Student: The distinctive residue of this site is a target arginine, flanked by a serine and a tyrosine and facing a row of binder aspartates. The target is a Lawsonia intracellularis protein listed as NA, and the binder is a 79-residue minibinder.

Target: MDRELIKKVLGLIIKNFREEQGLSRYIVAKESGLDSSWLRRLEDGKSGIRTETLILIARGLKLPAATIITKIEQALENPDAWLANYRTTSDSI

Starting binder: SSEKIKRVLEAFLKAVKELGGILDADEIVKVFEKFMKSADEDDSEDDLVDDLVDEMSKYVGDDEVIMEIYKGMKELLKQ

Predicted complex (target, then binder):
Amino acid sequence: MDRELIKKVLGLIIKNFREEQGLSRYIVAKESGLDSSWLRRLEDGKSGIRTETLILIARGLKLPAATIITKIEQALENPDAWLANYRTTSDSI
Amino acid sequence: SSEKIKRVLEAFLKAVKELGGILDADEIVKVFEKFMKSADEDDSEDDLVDDLVDEMSKYVGDDEVIMEIYKGMKELLKQ
Repeated sequence: MDRELIKKVLGLIIKNFREEQGLSRYIVAKESGLDSSWLRRLEDGKSGIRTETLILIARGLKLPAATIITKIEQALENPDAWLANYRTTSDSI
Repeated sequence: SSEKIKRVLEAFLKAVKELGGILDADEIVKVFEKFMKSADEDDSEDDLVDDLVDEMSKYVGDDEVIMEIYKGMKELLKQ
């Protein structure tokens, strides 16, 4: 499994949860105890995530970590397909 | 895509003006200068909103105000 592809999919999942809740990157990073520019790199797929950091992000999103993990597991069954579908349904091209 | 950047900047100014008194003119100029240095035409409108809000947060310490600006911009840009 391509590690760079996994990071991209994971970052987009985090970003999607945040935007669906109407929360700015600044607020989620602050509530997670994380740096906002680091959260941007994560959402852009340029950084991996450790388990403890995922828990902190879930706290900032006010979601159970299990909710986020379930979405991640589903996406990772076929990350290329997930990413292709994401691009066609979320962008106003 | 320069239109996208313009839309985001206009939404920001309108949201800030509506709240009144949260940034002075010098602070707005500093925010715009920094934002324009990093703004990428390939970034989504949502990314540009977050970048602007992120820069604004350096001059505004009230999280409720920051979220009001964010929500206001997102609402204005729906149209």

Tutor: That is the target's Arg25. The binder's third helix brings acids to it and nearby basic residues, while the fourth lies along target residues 22 to 30. All structures and binding changes here are a model's predictions, not observations. Each variant substitutes binder residues in the reference, the best design so far.

Student: Should aspartate 46 to serine, with aspartate 51 to alanine, go into affinity maturation?

Tutor: Optional; predicted binding seems unaffected, so the start remains the reference. Ser46 replaces a like-charge encounter with the target's Glu19 by a hydrogen bond. Ala51 gives up salt bridges to the target's Arg25 and Arg40, and binder Asp63 loses its hydrogen bond to target Tyr26. Gains and losses may cancel.

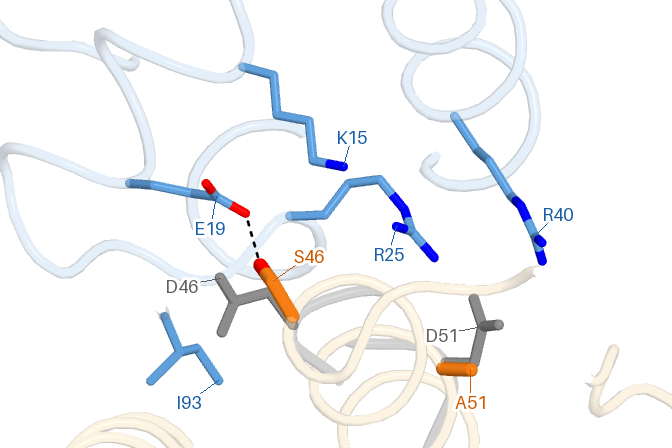
Aspartate 46 to serine and aspartate 51 to alanine near Lys15, Glu19, Arg25 and Arg40, with old side chains gray, new ones orange and target residues blue. The close-ups each come from a single predicted structure, whose polar contacts are dashed; the text counts only contacts that most of the models share.

Student: If we make aspartate 54 to serine and methionine 67 to phenylalanine, do we lose affinity?

Tutor: Yes, predicted affinity falls, and the binder has no reliable placement. Asp54 in the third helix pairs with the target's Arg25 and hydrogen-bonds to its Ser36; Met67 in the fourth rests on its Leu23 and Ile27. Either the lost charge or the bulky ring could be responsible.

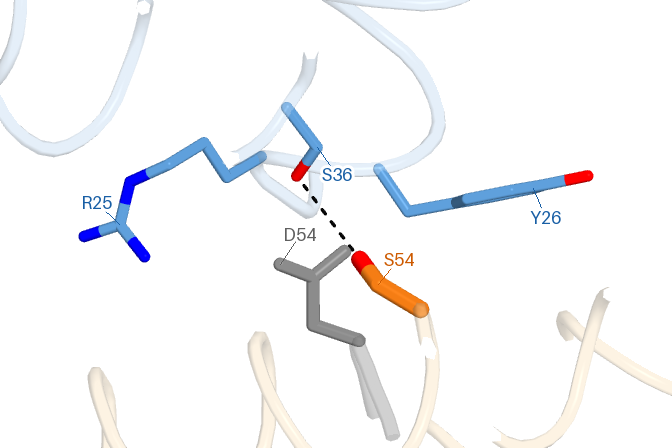
Aspartate 54 to serine, with target Arg25, Tyr26 and Ser36.

Student: Comment on whether aspartate 54 to arginine, with methionine 67 to alanine, favours or disfavours binding.

Tutor: It disfavours binding in the model, again leaving the pose uncertain. Arg54 would put a positive charge by the target's Arg25, and Ala67 would shorten a packing side chain. Their effects cannot be separated.

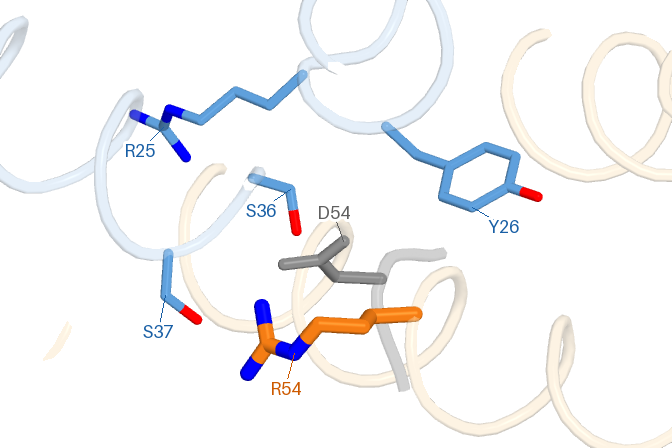
Aspartate 54 to arginine, with target Arg25, Tyr26, Ser36 and Ser37.

Student: Should aspartate 46 to serine go in alone?

Tutor: Yes; it is predicted to boost binding and becomes the reference. Where aspartate crowds the target's acidic Glu19, serine hydrogen-bonds to both Glu19 and Lys15. The binder's Lys74 also gains a salt bridge to Glu19. Relief of repulsion is a likely reason, and the result suggests that Ala51 offsets this benefit in the earlier pair.

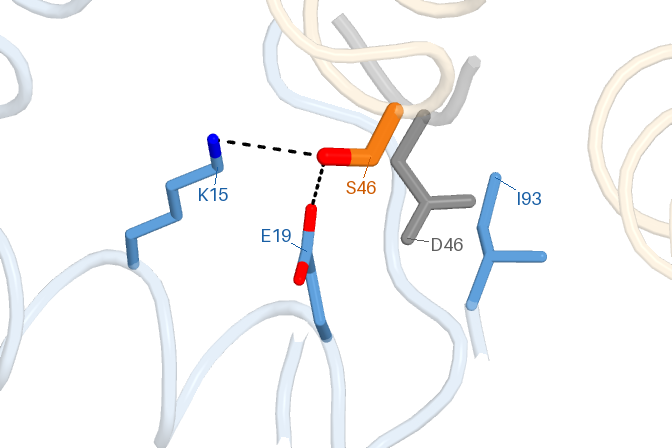
Aspartate 46 to serine, with target Lys15, Glu19 and Ile93.

Student: If we make leucine 77 to valine, do we lose affinity?

Tutor: No, predicted affinity is kept, and the reference stands. Leu77, near the end of the fourth helix, only grazes the target's Ile93. Valine makes no lasting contact, but there seems little to lose.

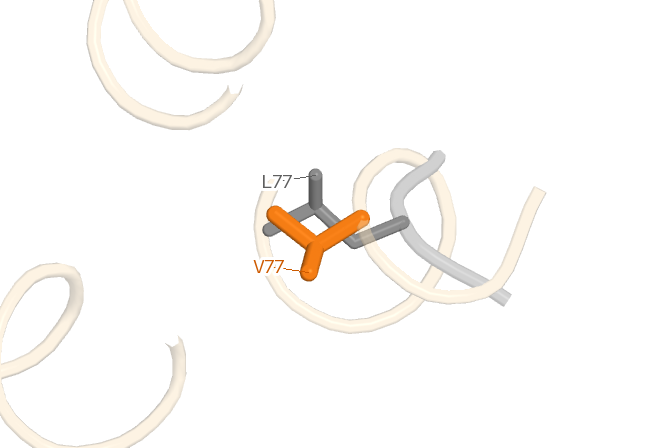
Leucine 77 to valine, with no target residue close enough to draw.

Student: Does aspartate 50 to alanine favour or disfavour binding?

Tutor: It strongly disfavours predicted binding, leaving no trustworthy pose. Asp50, in the third helix, forms a salt bridge with the target's Arg18, lies against Arg25 and hydrogen-bonds to that residue's backbone. Like Asp46, it is near the target's Glu19, but here the interactions apparently far outweigh the repulsion.

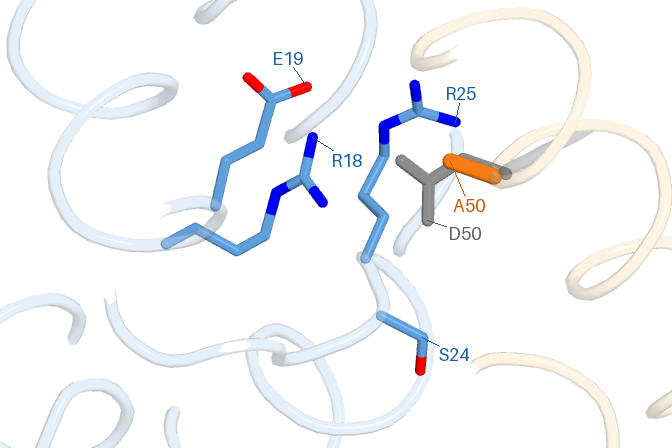
Aspartate 50 to alanine, with target Arg18, Glu19, Ser24 and Arg25.

Student: Should aspartate 51 to lysine, with aspartate 54 to alanine, go forward?

Tutor: No; the pair seems to undermine predicted binding severely, and the model cannot place the binder confidently. Both aspartates form salt bridges with the target's Arg25. Removing them while adding a positive charge near its Arg25 and Arg40 plausibly turns attraction into repulsion.

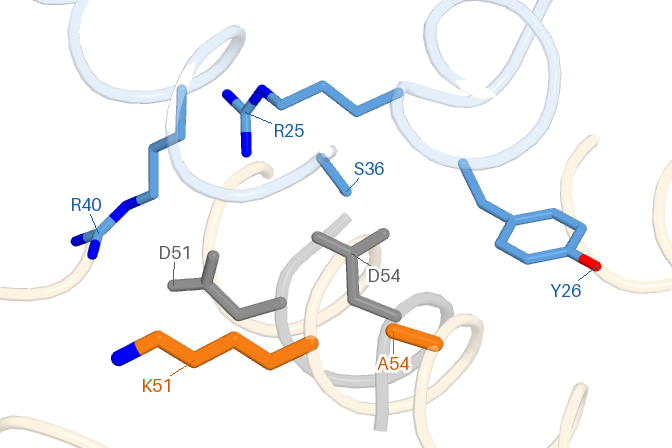
Aspartate 51 to lysine and aspartate 54 to alanine, with target Arg25, Ser36 and Arg40.

Student: If we make tyrosine 70 to alanine, do we lose affinity?

Tutor: Yes, predicted affinity falls sharply, with no dependable pose. From the fourth helix, Tyr70 covers the target's Gly22, Leu23 and Ser24 loop and hydrogen-bonds to the Leu23 backbone. A methyl group can supply neither the broad surface nor that bond.

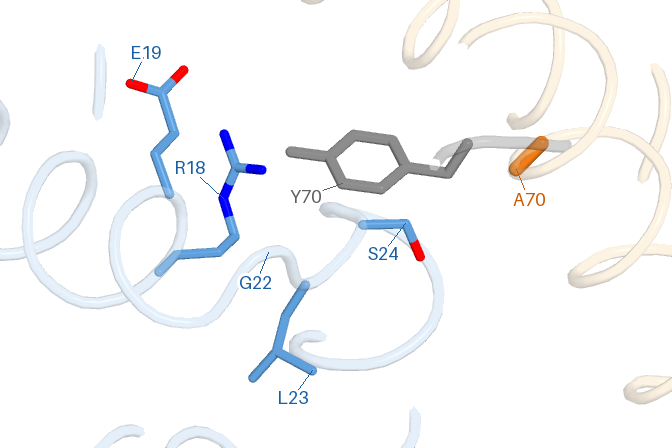
Tyrosine 70 to alanine, with target Gly22, Leu23 and Ser24.

Student: Comment on whether isoleucine 66 to valine favours or disfavours binding.

Tutor: It does neither in the prediction, so Ile66 stays. Both branched side chains lean on the target's Tyr26 from the fourth helix, suggesting that the extra carbon adds little.

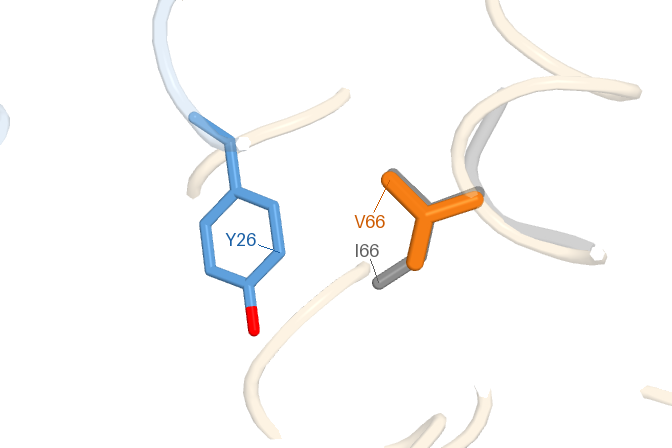
Isoleucine 66 to valine, with target Tyr26.

Student: Should valine 53 to lysine, with tyrosine 70 to leucine, go in?

Tutor: No; predicted binding is much weaker and the pose is unresolved. Val53 only brushes the target's Ser24, and lysine would add positive charge near its arginines. Leu70 lacks tyrosine's ring and hydroxyl. That fits the alanine result, though Lys53 may contribute too.

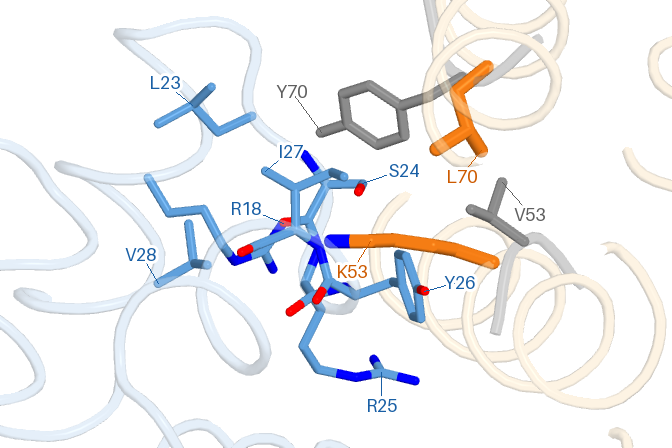
Tyrosine 70 to leucine and valine 53 to lysine, laid onto the earlier design's pose, with target Arg18, Leu23, Ser24 and Arg25.

Student: If we make methionine 67 to glutamine, do we lose affinity?

Tutor: No, the predicted gain is large, and this becomes the reference. Methionine simply packs against the target's Leu23 and Ile27. Glutamine hydrogen-bonds to the backbone of target Gly22 and Ser24, and to the Ser24 side chain. Its amide both donates and accepts, so it probably satisfies polar loop atoms that methionine leaves unpaired.

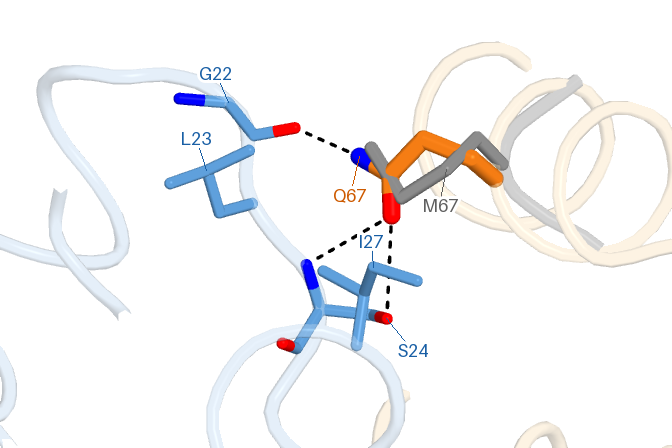
Methionine 67 to glutamine, with target Gly22, Leu23, Ser24 and Ile27.

Student: Does glutamate 45 to valine favour or disfavour binding?

Tutor: Neither, by the prediction, and it is not kept. Glu45, early in the third helix, skims the target's Ile93, while valine packs against it. A contact with the last residue of the target chain may be too peripheral to matter.

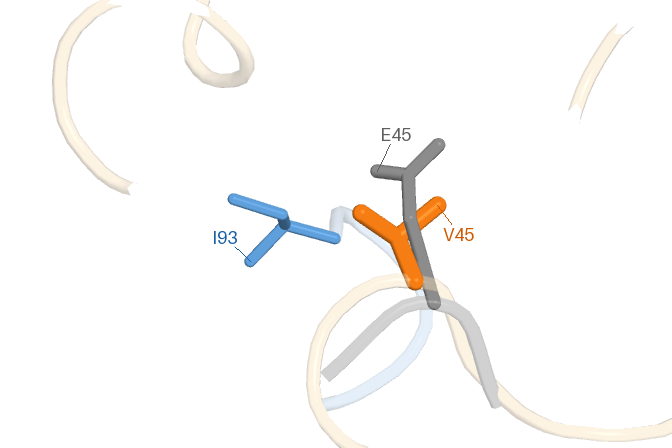
Glutamate 45 to valine, with target Ile93.

Student: Should aspartate 63 to histidine, with tyrosine 70 to tryptophan, go forward?

Tutor: No; the pair is predicted to undermine binding. His63 keeps the packing and the hydrogen bond to the target's Tyr26, but loses the salt bridge to its Lys30, along with an unfavourable proximity to its Glu31. Trp70 still covers the target loop, without the bond to the Leu23 backbone. Either lost polar interaction could explain the decline.

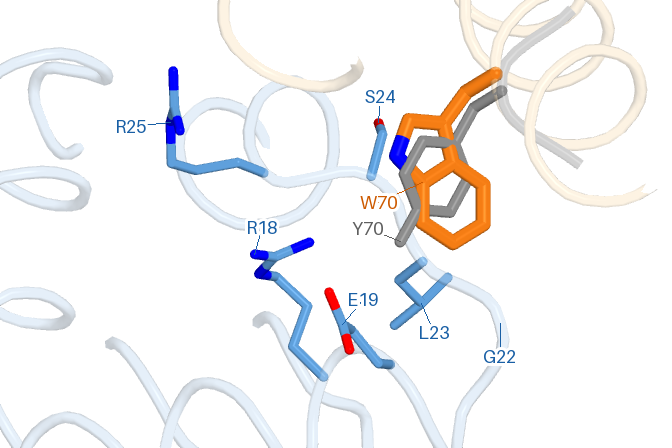
Tyrosine 70 to tryptophan, with target Gly22, Leu23 and Ser24.

Student: If we make glutamate 33 to aspartate, do we lose affinity?

Tutor: No, modelled affinity is kept, and the reference is unchanged. This position is in the binder's second helix, where neither acid has a steady contact with the target.

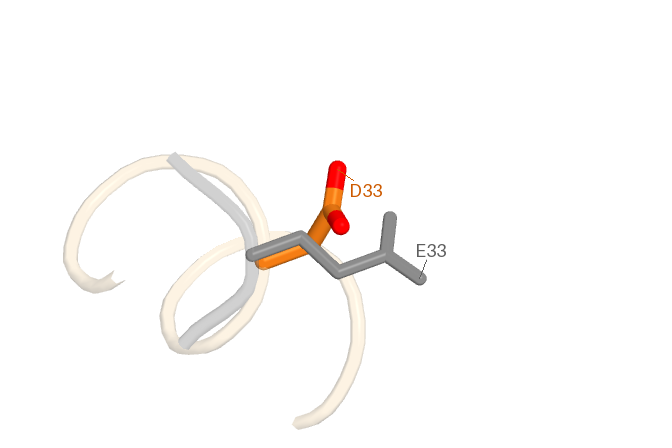
Glutamate 33 to aspartate, with no target residue within drawing range.

Student: Comment on whether serine 57 to glycine, with tyrosine 70 to asparagine, favours or disfavours binding.

Tutor: It disfavours predicted binding. Gly57 trades packing on the target's Tyr26 for a backbone hydrogen bond to it. Asn70 bonds to the target's Gly22 backbone and touches Ser24, but leaves Leu23. Nearby contacts shift too, with binder Asp63 losing its bond to Tyr26. Reduced loop coverage may be the cost, or glycine may loosen the third helix.

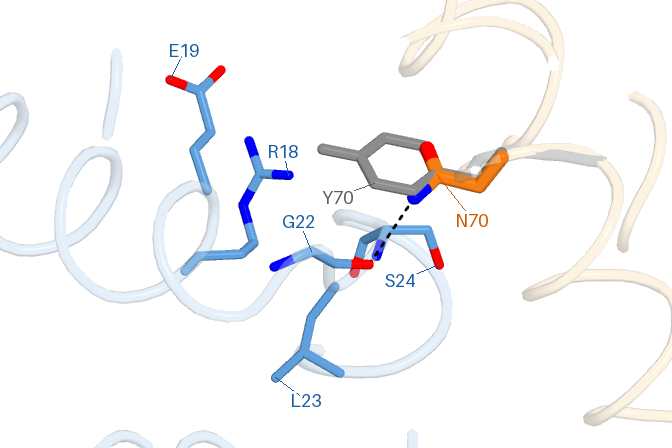
Tyrosine 70 to asparagine, with target Gly22, Leu23 and Ser24.

Student: Should serine 57 to proline, with lysine 71 to arginine, go in?

Tutor: Yes; the pair seems to boost predicted binding and becomes the reference. Pro57 packs on the target's Tyr26, as serine does. Lys71 hardly reaches the target's Gly22, whereas arginine lies against it and hydrogen-bonds to its backbone. That bond could help, as could proline's nonpolar ring, but neither substitution is tested alone.

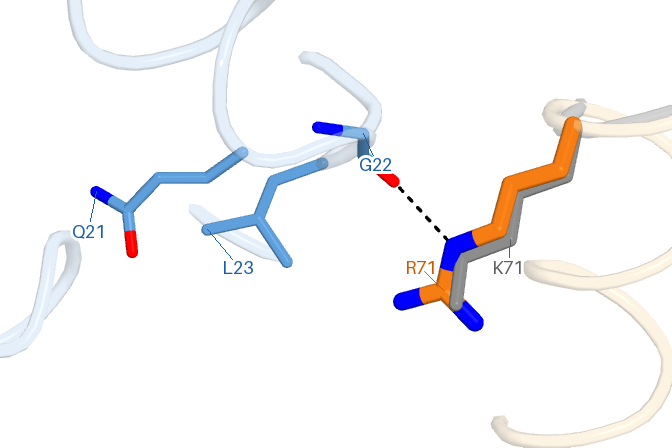
Lysine 71 to arginine, with target Gln21, Gly22 and Leu23.

Student: If we make aspartate 51 to isoleucine, do we lose affinity?

Tutor: Yes, predicted affinity falls. Isoleucine packs on the target's Arg40 but forfeits the salt bridges to it and Arg25. Binder Asp47 also stops packing on Arg40, although Ser46 picks up a bond to target Lys15. As the alanine variant suggests, charge seems to matter here.

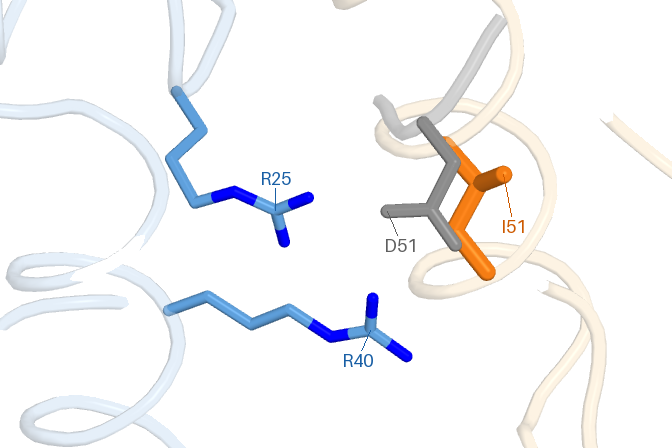
Aspartate 51 to isoleucine, with target Arg25 and Arg40.

Student: Does aspartate 54 to glutamate favour or disfavour binding?

Tutor: It does neither in the model, so Asp54 stays. Glutamate keeps the salt bridge to the target's Arg25 and exchanges the Ser36 hydrogen bond for packing on Tyr26. Binder Asp47 and Asp50 gain salt bridges to Arg25, and Asp47 another to Arg40, yet these bring no net benefit. Either acid appears adequate.

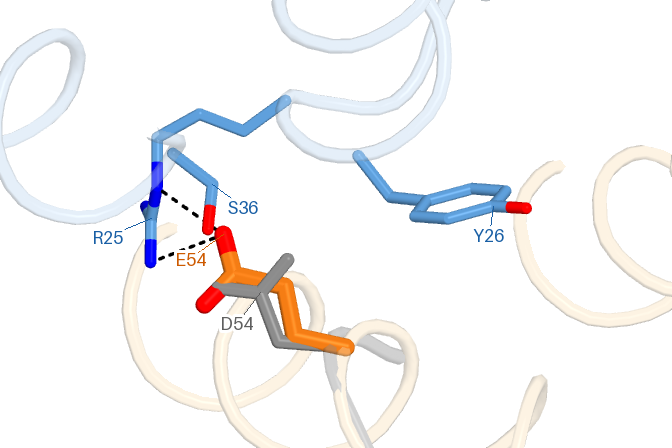
Aspartate 54 to glutamate, with target Arg25, Tyr26 and Ser36.

Student: Should aspartate 54 to glutamate go in together with lysine 74 to arginine?

Tutor: Optional; predicted binding seems unaffected, and the reference holds. Glu54 contacts the target as before. Arg74 preserves the salt bridge to the target's Glu19 and packs there instead of on Ile93. Both charges are conserved, which may be why little changes.

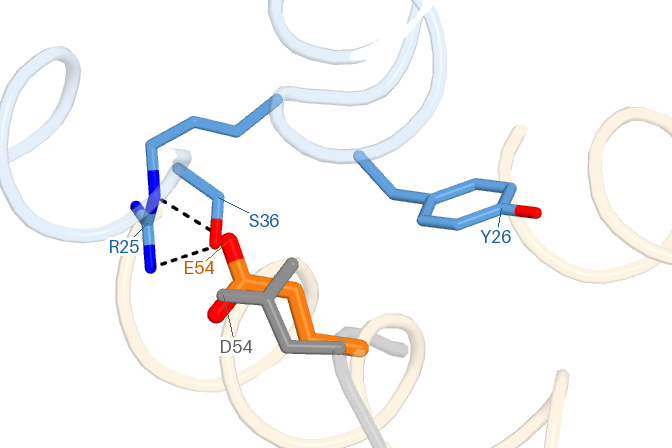
Aspartate 54 to glutamate in the paired variant, with target Arg25, Tyr26 and Ser36.

Student: Which design is best overall?

Tutor: The one carrying Ser46, Pro57, Gln67 and Arg71. It is predicted to bind far better than the start, with a confidently modelled interface.

Final binder: SSEKIKRVLEAFLKAVKELGGILDADEIVKVFEKFMKSADEDDSESDLVDDLVDEMPKYVGDDEVIQEIYRGMKELLKQ

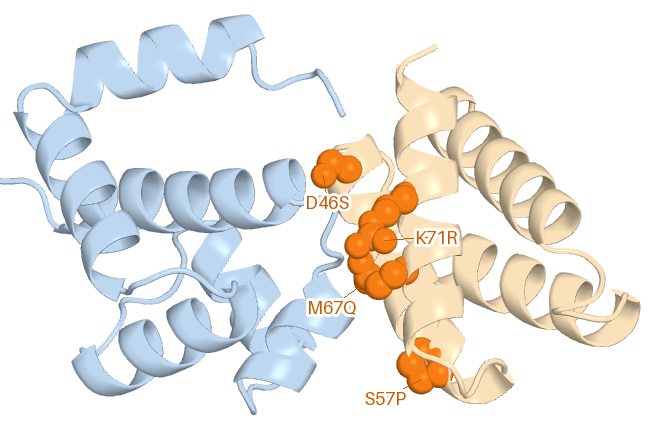
The final complex, with the target pale blue, the binder pale orange and side chains that differ from the start as orange spheres.

Student: What does this target want from a binder?

Tutor: The predictions favour acids on the third helix facing the target's Arg18, Arg25 and Arg40: aspartate at 50 and 51, and either acid at 54. At 46, beside the target's Glu19, they favour a small neutral hydrogen-bonding residue, with a positive one at 74.

Along the target's Gly22 to Ser24 loop, they favour side chains that bond to its backbone: tyrosine at 70, glutamine at 67, and arginine at 71, supported only together with proline at 57. Around the target's Tyr26, isoleucine or valine serves at 66, and Asp63 adds a bond while pairing with target Lys30. The substitutions at 33, 45 and 77 make little difference.

The predictions argue against stripping acids from 50, 51 and 54, placing positive charges against the target's arginines, or replacing Tyr70.